Designing an antibody against a DUF4258 domain-containing protein

The surface this antibody covers on its target, a DUF4258 domain-containing protein, consists of a strand near the N-terminus, a neighboring helix and the loops around them. It mixes acidic and basic side chains with hydrophobic patches. The binder is an Fv, a pair of heavy-chain and light-chain variable domains. All structures and effects described here come from prediction, and no binding has been measured.

Target sequence: MIVESIRLRRKIKEKIETKHSITLIEIEKVLLENNPKFRKAKDCFIGMGLWKRHLTIFFNYNAKVKEAGIITAYPSSKWQIKLYKQMK

Starting antibody: VH: QVQLQESGPGLVKPSETLSLTCTVSGGSISSEYYNWGWIRQPPGKGLEWIGSIYYEDFTKYNPSLKSRVTISVDTSKNQFSLKMNSMTAADTAVYYCAREEIERSEYRVSRRSLGFQYWGQGTLVTVSS VL: QSALTQPPSVSGAPGQRVAISCTGSSANSGGSSEVHWYQQLPRTAPKLLIYGNDQRPSGVPDRFSGSQSGTSASLVITGLQPEDEADYFCQSYDRSLKAAVFGTGTKVTVL

Structure prediction before any mutation:
């Protein structure tokens, strides 16, 4: 999977910033720049990666324009970091 | 209007470290809308991208130079800098700093570059004993 | 590392049309990456001439145009003028290398 752009709706941006102090910049660096690993969930995709801290990011993917519409993001749990390290 | 100006030594001895600074005026270096790059041009030759620094100190480097290049930002002086170790005669070139425009909004970001729109005048660095 | 390939030189008489090609040598060099073009007059810094394949910055005459097709990009100068005599560089982003890549450069000579 290749992600070329990220869209973060206002309400989701406010929620993620308030709960986790996560900014669009952090999501950008993880998904676009720092060797993200992707997994398909039932109705969405999960991106995981490390920049300053390890993040888990849920998103909808538009394959035509390769755009990730962010659903939520949070600091990864220990189990998610372990999963990331095992993924290829 | 934003202006960029390179400063640093014009002469460097072989094996020594080059240190250049780009001073930005007419705009802030701390902006999520811009990347700050170093590009060089050996006399009579083409342009070579050395590296760029992005918002939040994220850096990218030319793979052929990565092992000996460091780019950093000093926000208090509105400057960004290039350090290049182990200089050789092949590193003799005009060194430019430049600002790259990117497509970005408050709620959308992409990898889309809009090009290097603002350039410094360039500074010649000669590597000679 | 691969560079974008350009012809070393092209020439034309005043008023004529010249075209400069820019082609990638890697699998990802010309795919989804947009191409920018720079004009460099003698002993000056490069100046952005075209960005995003075909967009002109403010102040660039409409006789300069760009396009991209598949594996290559093109810069076209119509109504060639003596002041267009310069070096021209394309530039793109190589996704596999995560690097900006400049073309080899083309000298335009006005006859």
């Amino acid at each position: 999977m290749i992600v070329e752009s990220i869209r973060l709706r206002r309400k989701i941006k406010e929620k993620i910033e308030t709960k986790h102090s996560i900014t669009l910049i952090e999501i950008e660096k993880v998904l676009l720049e720092n060797n993200p690993k992707f997994r398909k969930a039932k109705d969405c995709f999960i991106g995981m990666g490390l920049w300053k801290r390890h993040l888990t990011i849920f998103f909808n993917y538009n394959a035509k324009v390769k755009e990730a519409g962010i659903i939520t993001a949070y600091p990864s749990s220990k189990w998610q970091i372990k999963l990331y390290k095992q993924m290829k | 209007q934003v202006q960029l100006q390179e400063s640093g030594p014009g002469l460097v001895k072989p094996s020594e470290t080059l240190s250049l600074t780009c001073t930005v005026s007419g705009g802030s270096i701390s902006s999520e809308y811009y990347n700050w790059g170093w590009i060089r041009q050996p006399p009579g030759k083409g342009l070579e991208w050395i590296g760029s620094i992005y918002y939040e100190d994220f850096t990218k480097y030319n793979p052929s130079l990565k092992s000996r290049v460091t780019i950093s930002v000093d926000t208090s002086k509105n400057q960004f800098s290039l350090k290049m170790n182990s200089m050789t005669a092949a590193d003799t070139a005009v060194y430019y700093c430049a600002r790259e425009e990117i497509e970005r909004s408050e709620y959308r970001v992409s990898r889309r570059s809009l090009g290097f729109q603002y350039w410094g005048q360039g500074t010649l660095v000669t590597v000679s004993s | 590392q691969s560079a974008l390939t350009q012809p070393p030189s092209v020439s034309g008489a005043p008023g004529q049309r010249v075209a400069i090609s820019c082609t990638g040598s890697s699998a990802n060099s010309g795919g989804s990456s947009e191409v920018h073009w720079y004009q460099q007059l003698p002993r000056t810094a490069p100046k952005l001439l075209i960005y995003g394949n075909d967009q002109r910055p403010s102040g660039v005459p409409d006789r300069f145009s760009g396009s991209q097709s598949g594996t290559s990009a093109s810069l076209v100068i119509t109504g060639l003028q003596p002041e267009d005599e310069a070096d021209y560089f394309c530039q793109s982003y190589d996704r596999s290398l995560k690097a900006a890549v400049f073309g080899t450069g083309t000298k335009v000579t006005v006859l």

Residues are numbered sequentially along each chain, with no antibody numbering scheme applied.

Round 1. The mutations are R to H at heavy-chain position 108 and R to Y at light-chain position 95. The first arginine forms a salt bridge with target E67 near the like-charged R7, and the second pairs with target E4 near K66. The variant is predicted to bind far more weakly than the starting design. It has no reliable docked position, so its contacts are unknown. Losing the salt bridges may outweigh any relief from repulsion.

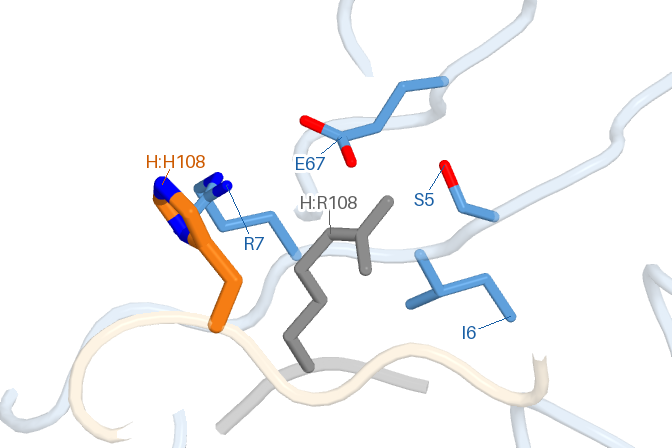
Heavy-chain R to H at position 108, overlaid on the earlier pose near target R7 and E67, with the old side chain gray, the new one orange and target residues blue. Throughout, dashed lines are the polar contacts of just the one model drawn; a bond that most other predictions lack is treated as absent in the text.

Round 2. Again from the starting design, the heavy chain takes F to R at position 58, R to S at 104 and S to I at 110. F58 lies against target E33, N34 and W51, R104 pairs with target E28, and S110 grazes the target's strand. Together they are predicted to destabilize the complex severely. No dependable pose emerges, plausibly because an aromatic contact and a salt bridge go at once.

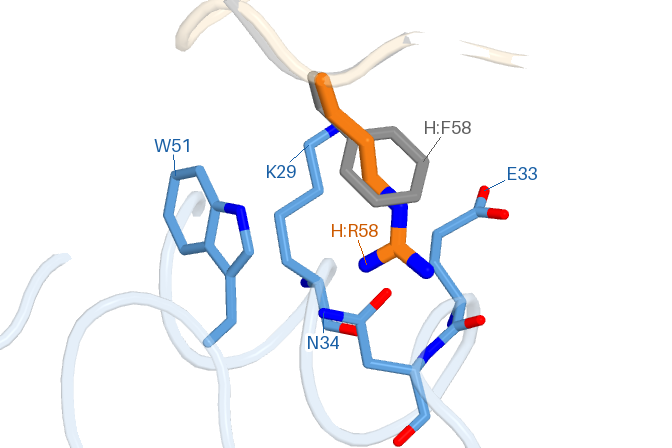
Heavy-chain F to R at position 58, overlaid on the earlier pose near target K29, E33, N34 and W51.

Round 3. Heavy-chain E to R at position 103, which has no lasting target contact, joins heavy-chain R to H at 108 and light-chain R to Y at 95, replacing the partners of target E67 and E4. This variant is predicted to bind far more tightly and becomes the best design so far. H108 rests on target R7 and hydrogen-bonds to E67, while Y95 rests on target E4. Heavy-chain R112 gains a salt bridge to that same E4, and heavy-chain Y54 meets target K29. Only position 103 differs from round 1, so R103 makes the difference in this background. It still makes no steady contact and may act through the shape or charge of its loop, CDR-H3.

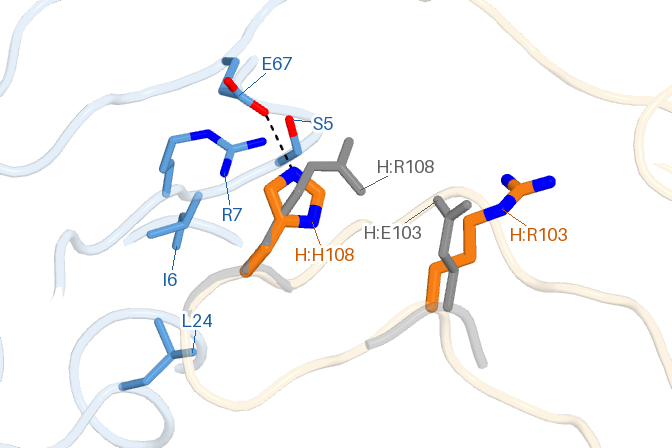
Heavy-chain R to H at position 108 and E to R at 103, with target R7, L24 and E67.

Round 4. Heavy-chain R to E at position 103 and H to R at 108 come with light-chain K to R at 98. R103 has no steady partner, H108 touches target R7 and E67, and K98 hydrogen-bonds to target N35 and the E33 backbone. Binding is predicted to be much worse. R108 and R98 form salt bridges with target E67 and E33, but the contacts that heavy-chain Y54 and R112 had gained disappear. This fits an indirect role for R103 without isolating it.

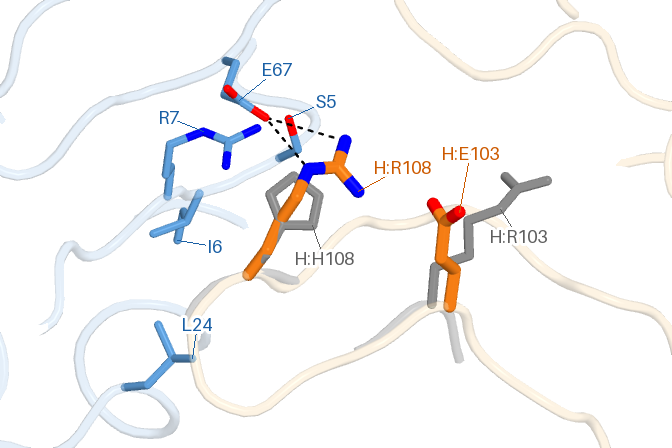
Heavy-chain H to R at position 108 and R to E at 103, with target R7, L24 and E67.

Round 5. Heavy-chain R to S at position 104 replaces the salt-bridge partner of target E28, and light-chain Y to R at 95 replaces the ring lying on target E4. The pair is predicted to destabilize the complex greatly, and the antibody cannot be placed with confidence. Serine is too short and lacks the charge to pair with E28, a possible cause shared with round 2.

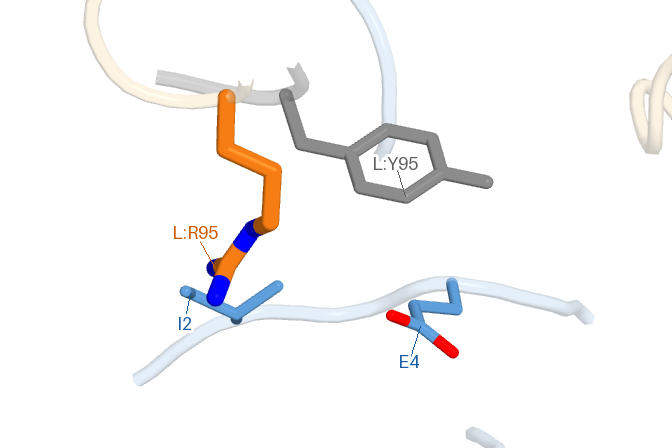
Light-chain Y to R at position 95, overlaid on the earlier pose near target I2 and E4.

Round 6. The heavy-chain mutations are Y to R at position 54 and R to I at 104. Y54, in CDR-H2, hydrogen-bonds to target E28 and lies against E28 and K29, while R104 pairs with E28. The result is predicted to bind far more weakly. R54 takes over the salt bridge and I104 only brushes target I25. Heavy-chain Y55 and K60 lose target I25 and E33, suggesting that supplying the charge from another position unsettles the neighboring contacts.

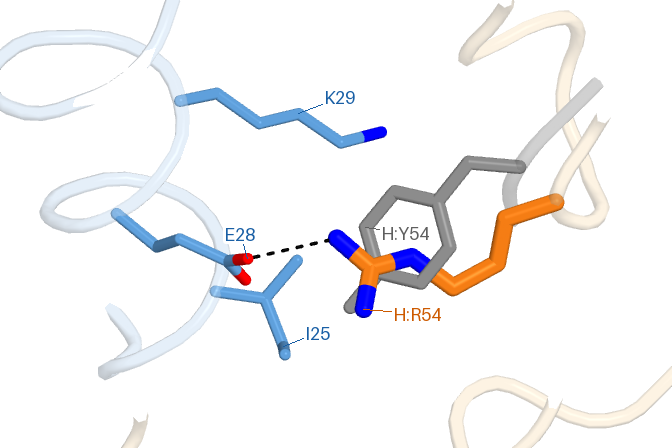
Heavy-chain Y to R at position 54, with target I25, E28 and K29.

Round 7. Heavy-chain F to I at position 58 alters a residue resting on target K29 and E33, and light-chain G to D at 30 alters one that skims target I2. The variant is predicted to bind worse. I58 keeps both contacts and D30 pairs with target K66, but light-chain K98 loses its hydrogen bonds to target E33 and N35. The new salt bridge apparently does not compensate.

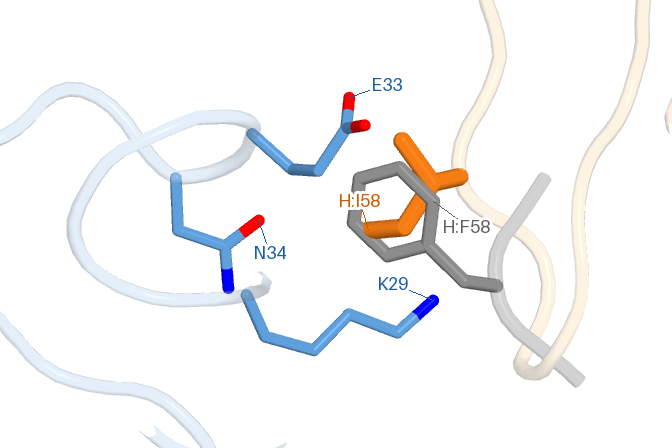
Heavy-chain F to I at position 58, with target K29, E33 and N34.

Round 8. The heavy chain receives F to K at position 58, Y to Q at 107 and R to Y at 111. F58 touches target K29 and E33. Y107 bonds backbone to backbone with target L8 and covers L8, R10 and K13. R111 hydrogen-bonds to the backbone of target V3, E4 and L32. Much weaker binding is predicted, with no trustworthy pose. Several separate footholds change together, so none can be singled out.

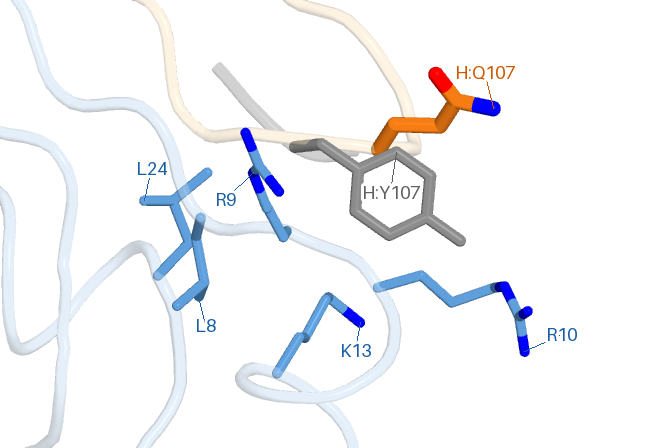
Heavy-chain Y to Q at position 107, overlaid on the earlier pose near target L8, R10 and K13.

Round 9. Next are heavy-chain Y to L at position 54 and V to T at 109. Y54 contacts target E28 and K29, while V109 pairs with the backbone of target I6 and nestles against I6, L24 and E28. The mutations are predicted to destabilize the complex strongly, leaving the pose uncertain. Leucine cannot supply tyrosine's hydrogen bond, and threonine, though shaped like valine, may put a hydroxyl into a largely nonpolar spot.

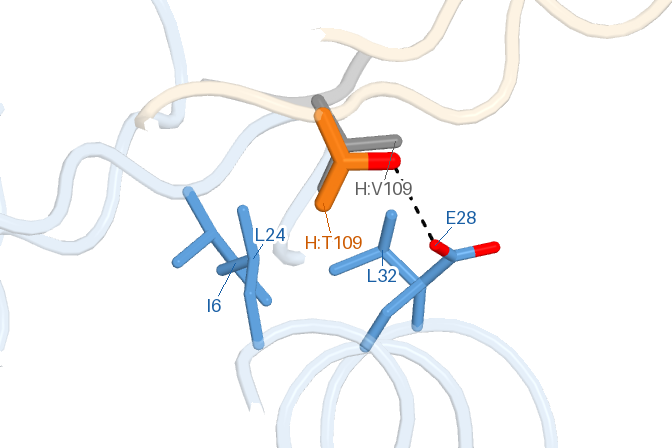
Heavy-chain V to T at position 109, with target I6, L24, E28 and L32.

Round 10. Heavy-chain Y to D at position 54 and F to N at 58 replace the rings lying along target E28, K29 and E33. This design is predicted to bind far worse. D54 forms a salt bridge with target K29, but N58 hardly reaches the target and light-chain K98 loses target N35. Small polar side chains probably cover this helix less well than aromatic rings do.

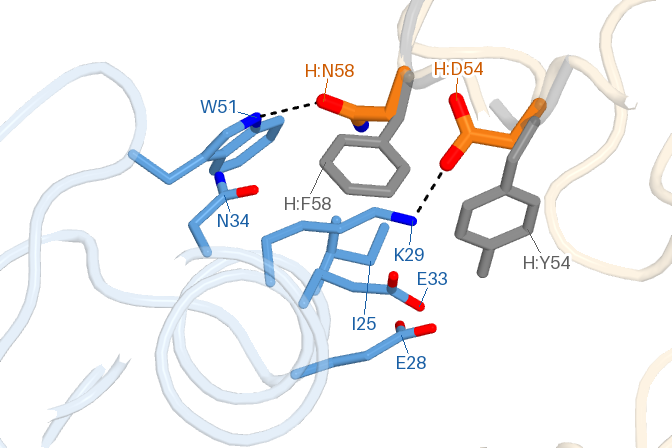
Heavy-chain F to N at position 58 and Y to D at 54, with target E28, K29, E33 and W51.

Round 11. The heavy chain takes S to T at both positions 105 and 113, in CDR-H3. S105 grazes target L24, and S113 has no lasting contact. The variant is predicted to bind much more tightly and is now the best design so far. The threonines touch no more than the serines did, so contacts do not explain the gain. Their branched side chains may stiffen the loop in a suitable shape, though neither is tested alone.

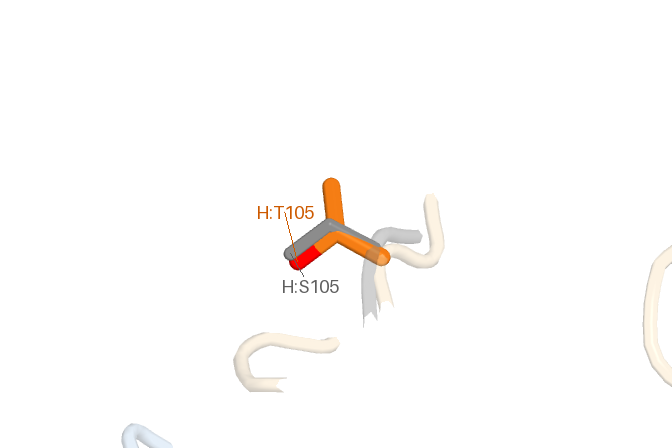
Heavy-chain S to T at position 105, with no target residue close enough to be drawn.

Round 12. The heavy-chain mutations are F to Q at position 58, which now touches target K29, E33, N34 and W51, and V to E at 109, which sits against target I6, L24 and E28. They are predicted to destabilize the complex severely, and no reliable pose is found. Glutamate would bring a charge against nonpolar residues and beside another acid, which may add to the cost of losing the ring.

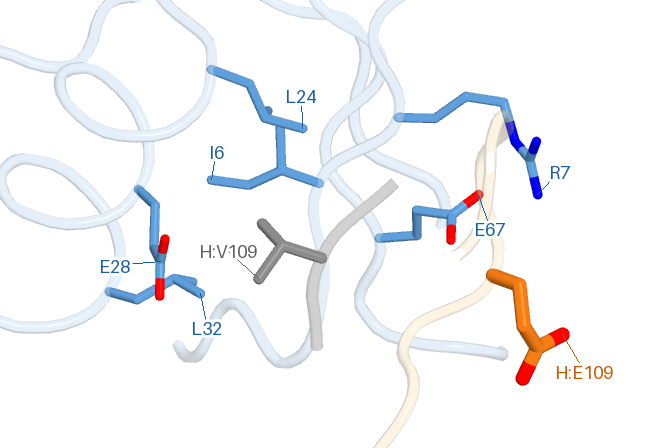
Heavy-chain V to E at position 109, overlaid on the earlier pose near target I6, L24 and E28.

Round 13. Heavy-chain E to D at position 56 shortens a residue that lies on target W51 and pairs with K52. Light-chain Y to V at 95 replaces one that now only brushes target E4. The antibody is predicted to bind more weakly. D56 keeps W51 but loses the salt bridge, and V95 meets target I2. Aspartate seems too short to reach the lysine.

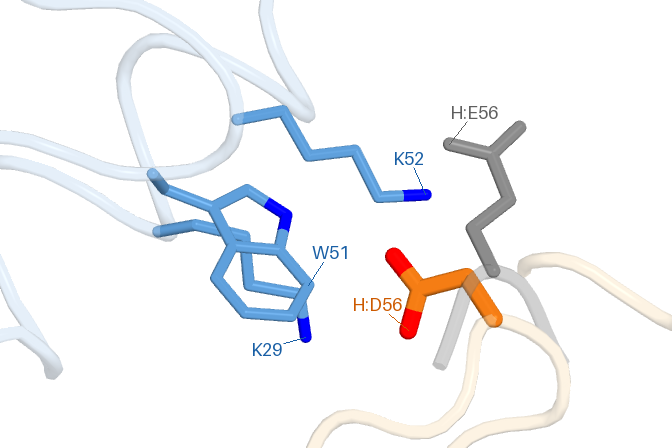
Heavy-chain E to D at position 56, with target K29, W51 and K52.

Round 14. Heavy-chain E to Y at position 56 changes the partner of target W51 and K52, and S to L at 110 enlarges a heavy-chain residue skimming target E4, S5 and L32. Binding is predicted to be far worse. Y56 scarcely touches K52, L110 leans on target S5, and heavy-chain Y107 no longer lies against target L8. The missing salt bridge is again a likely cost, and leucine may nudge the loop.

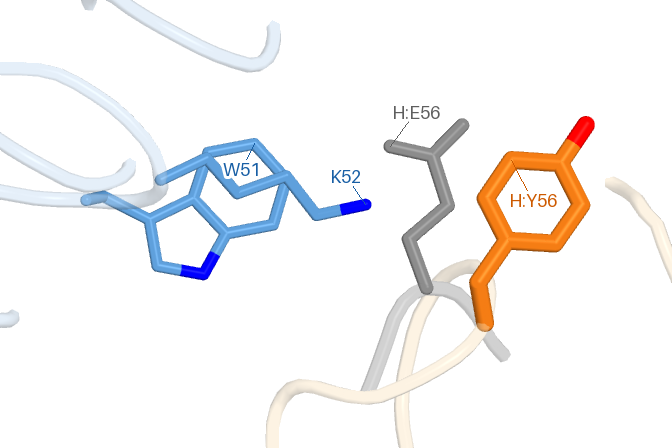
Heavy-chain E to Y at position 56, with target W51 and K52.

Round 15. Heavy-chain F to Q at position 58, against target K29, E33, N34 and W51, accompanies heavy-chain R to H at 111, which bonds to the backbone of target V3, E4 and L32. The pair is predicted to bind worse. Q58 keeps K29 and hydrogen-bonds to N34. H111 keeps the E4 backbone bond and gains one to target E28, but loses those to V3 and L32. New bonds seem not to replace the ring's coverage and arginine's reach. The drop is milder than in round 12, hinting that E109 was costly there.

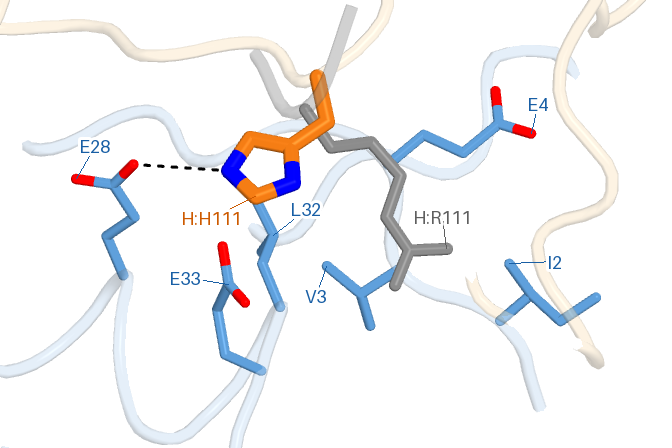
Heavy-chain R to H at position 111, with target V3, E4, E28 and L32.

Round 16. Heavy-chain Y to K at position 107 comes with light-chain Y to H at 93 and Y to R at 95. Y107 covers target L8, R10 and K13, while Y93 and Y95 graze target E33 and E4. The variant is predicted to bind much more weakly. H93 has no steady contact, and R95 pairs with target E4. K107 retains only the backbone bond, perhaps because lysine lacks a flat face and is repelled by this basic patch.

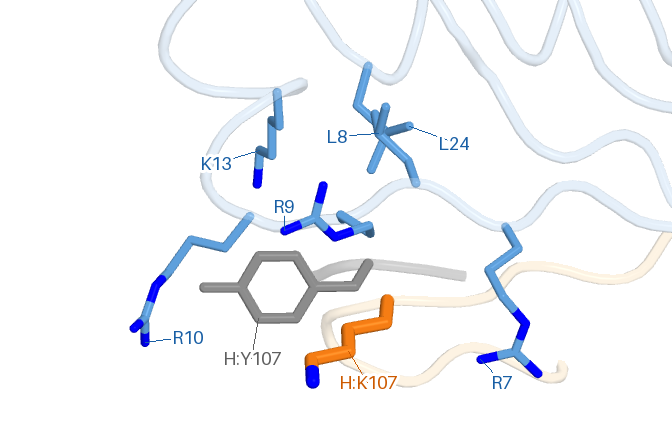
Heavy-chain Y to K at position 107, with target L8, R10 and K13.

Round 17. The heavy chain takes Y to W at position 107, H to N at 108 and S to Y at 110. The old residues respectively cover target L8, R10 and K13, contact R7 and E67, and skim S5. These mutations are predicted to destabilize the complex greatly. N108 preserves histidine's contacts and Y110 meets target S5, but W107 shifts to target R9 and loses its backbone bond. Heavy-chain E106 loses its salt bridge to target K13, and V109 its packing on target I6 and L24. The larger rings probably push the loop off the strand.

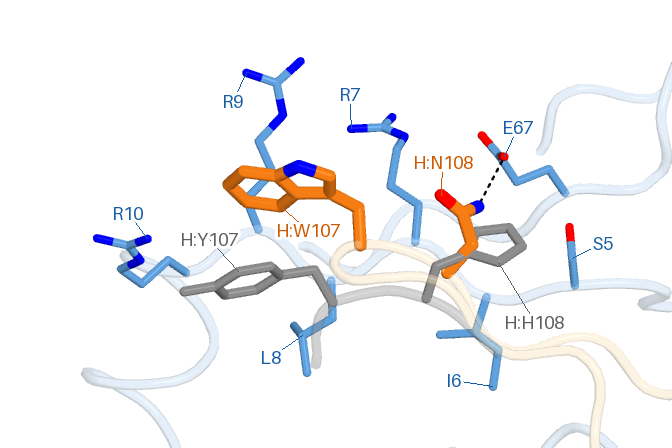
Heavy-chain Y to W at position 107 and H to N at 108, with target R7, L8, R9 and E67.

Round 18. The heavy-chain mutations are R to E at position 103, without steady contact, and H to K at 108, which touches target R7 and E67. The design is predicted to bind far worse. K108 forms a salt bridge with E67 but no longer rests on R7. As in round 4, either the return of E103 or a positive charge beside target R7 could be responsible.

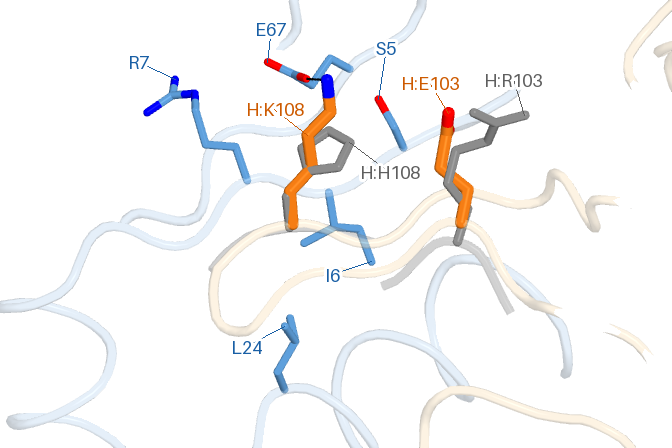
Heavy-chain H to K at position 108 and R to E at 103, with target R7, L24 and E67.

The best design overall comes from round 11. It carries heavy-chain R103, T105, H108 and T113 with light-chain Y95. Its interface is modelled with confidence, and it is predicted to bind far more tightly than the starting antibody.

Final antibody: VH: QVQLQESGPGLVKPSETLSLTCTVSGGSISSEYYNWGWIRQPPGKGLEWIGSIYYEDFTKYNPSLKSRVTISVDTSKNQFSLKMNSMTAADTAVYYCAREEIRRTEYHVSRRTLGFQYWGQGTLVTVSS VL: QSALTQPPSVSGAPGQRVAISCTGSSANSGGSSEVHWYQQLPRTAPKLLIYGNDQRPSGVPDRFSGSQSGTSASLVITGLQPEDEADYFCQSYDYSLKAAVFGTGTKVTVL

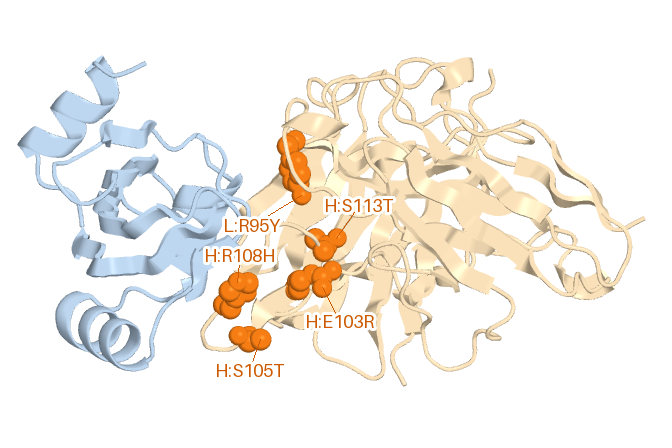
The final complex, with the target pale blue, the antibody pale orange and side chains that differ from the start as orange spheres.

The predictions favor a CDR-H3 that runs along the target's strand, bonding to the backbone of target L8, I6 and E4 through heavy-chain positions 107, 109 and 111. They favor tyrosine at 107 over the basic patch, nonpolar valine at 109 and a long arginine at 111. Histidine at 108 fits between target R7 and E67, although its benefit is never isolated. The same loop does best with R103, T105 and T113, which make little or no contact.

Around the target's helix, the predictions favor aromatic rings at heavy-chain 54 and 58 and arginine at 104 facing target E28. Heavy-chain 56 suits an acid long enough to reach target K52. Heavy-chain K60 and E106 and light-chain K98 complete the interface at target E33, K13 and N35.

Judging mostly from combined mutations, the predictions argue against polar residues at heavy-chain 109, bulk at 110, a return to glutamate at 103, and trading aromatic contacts for new salt bridges.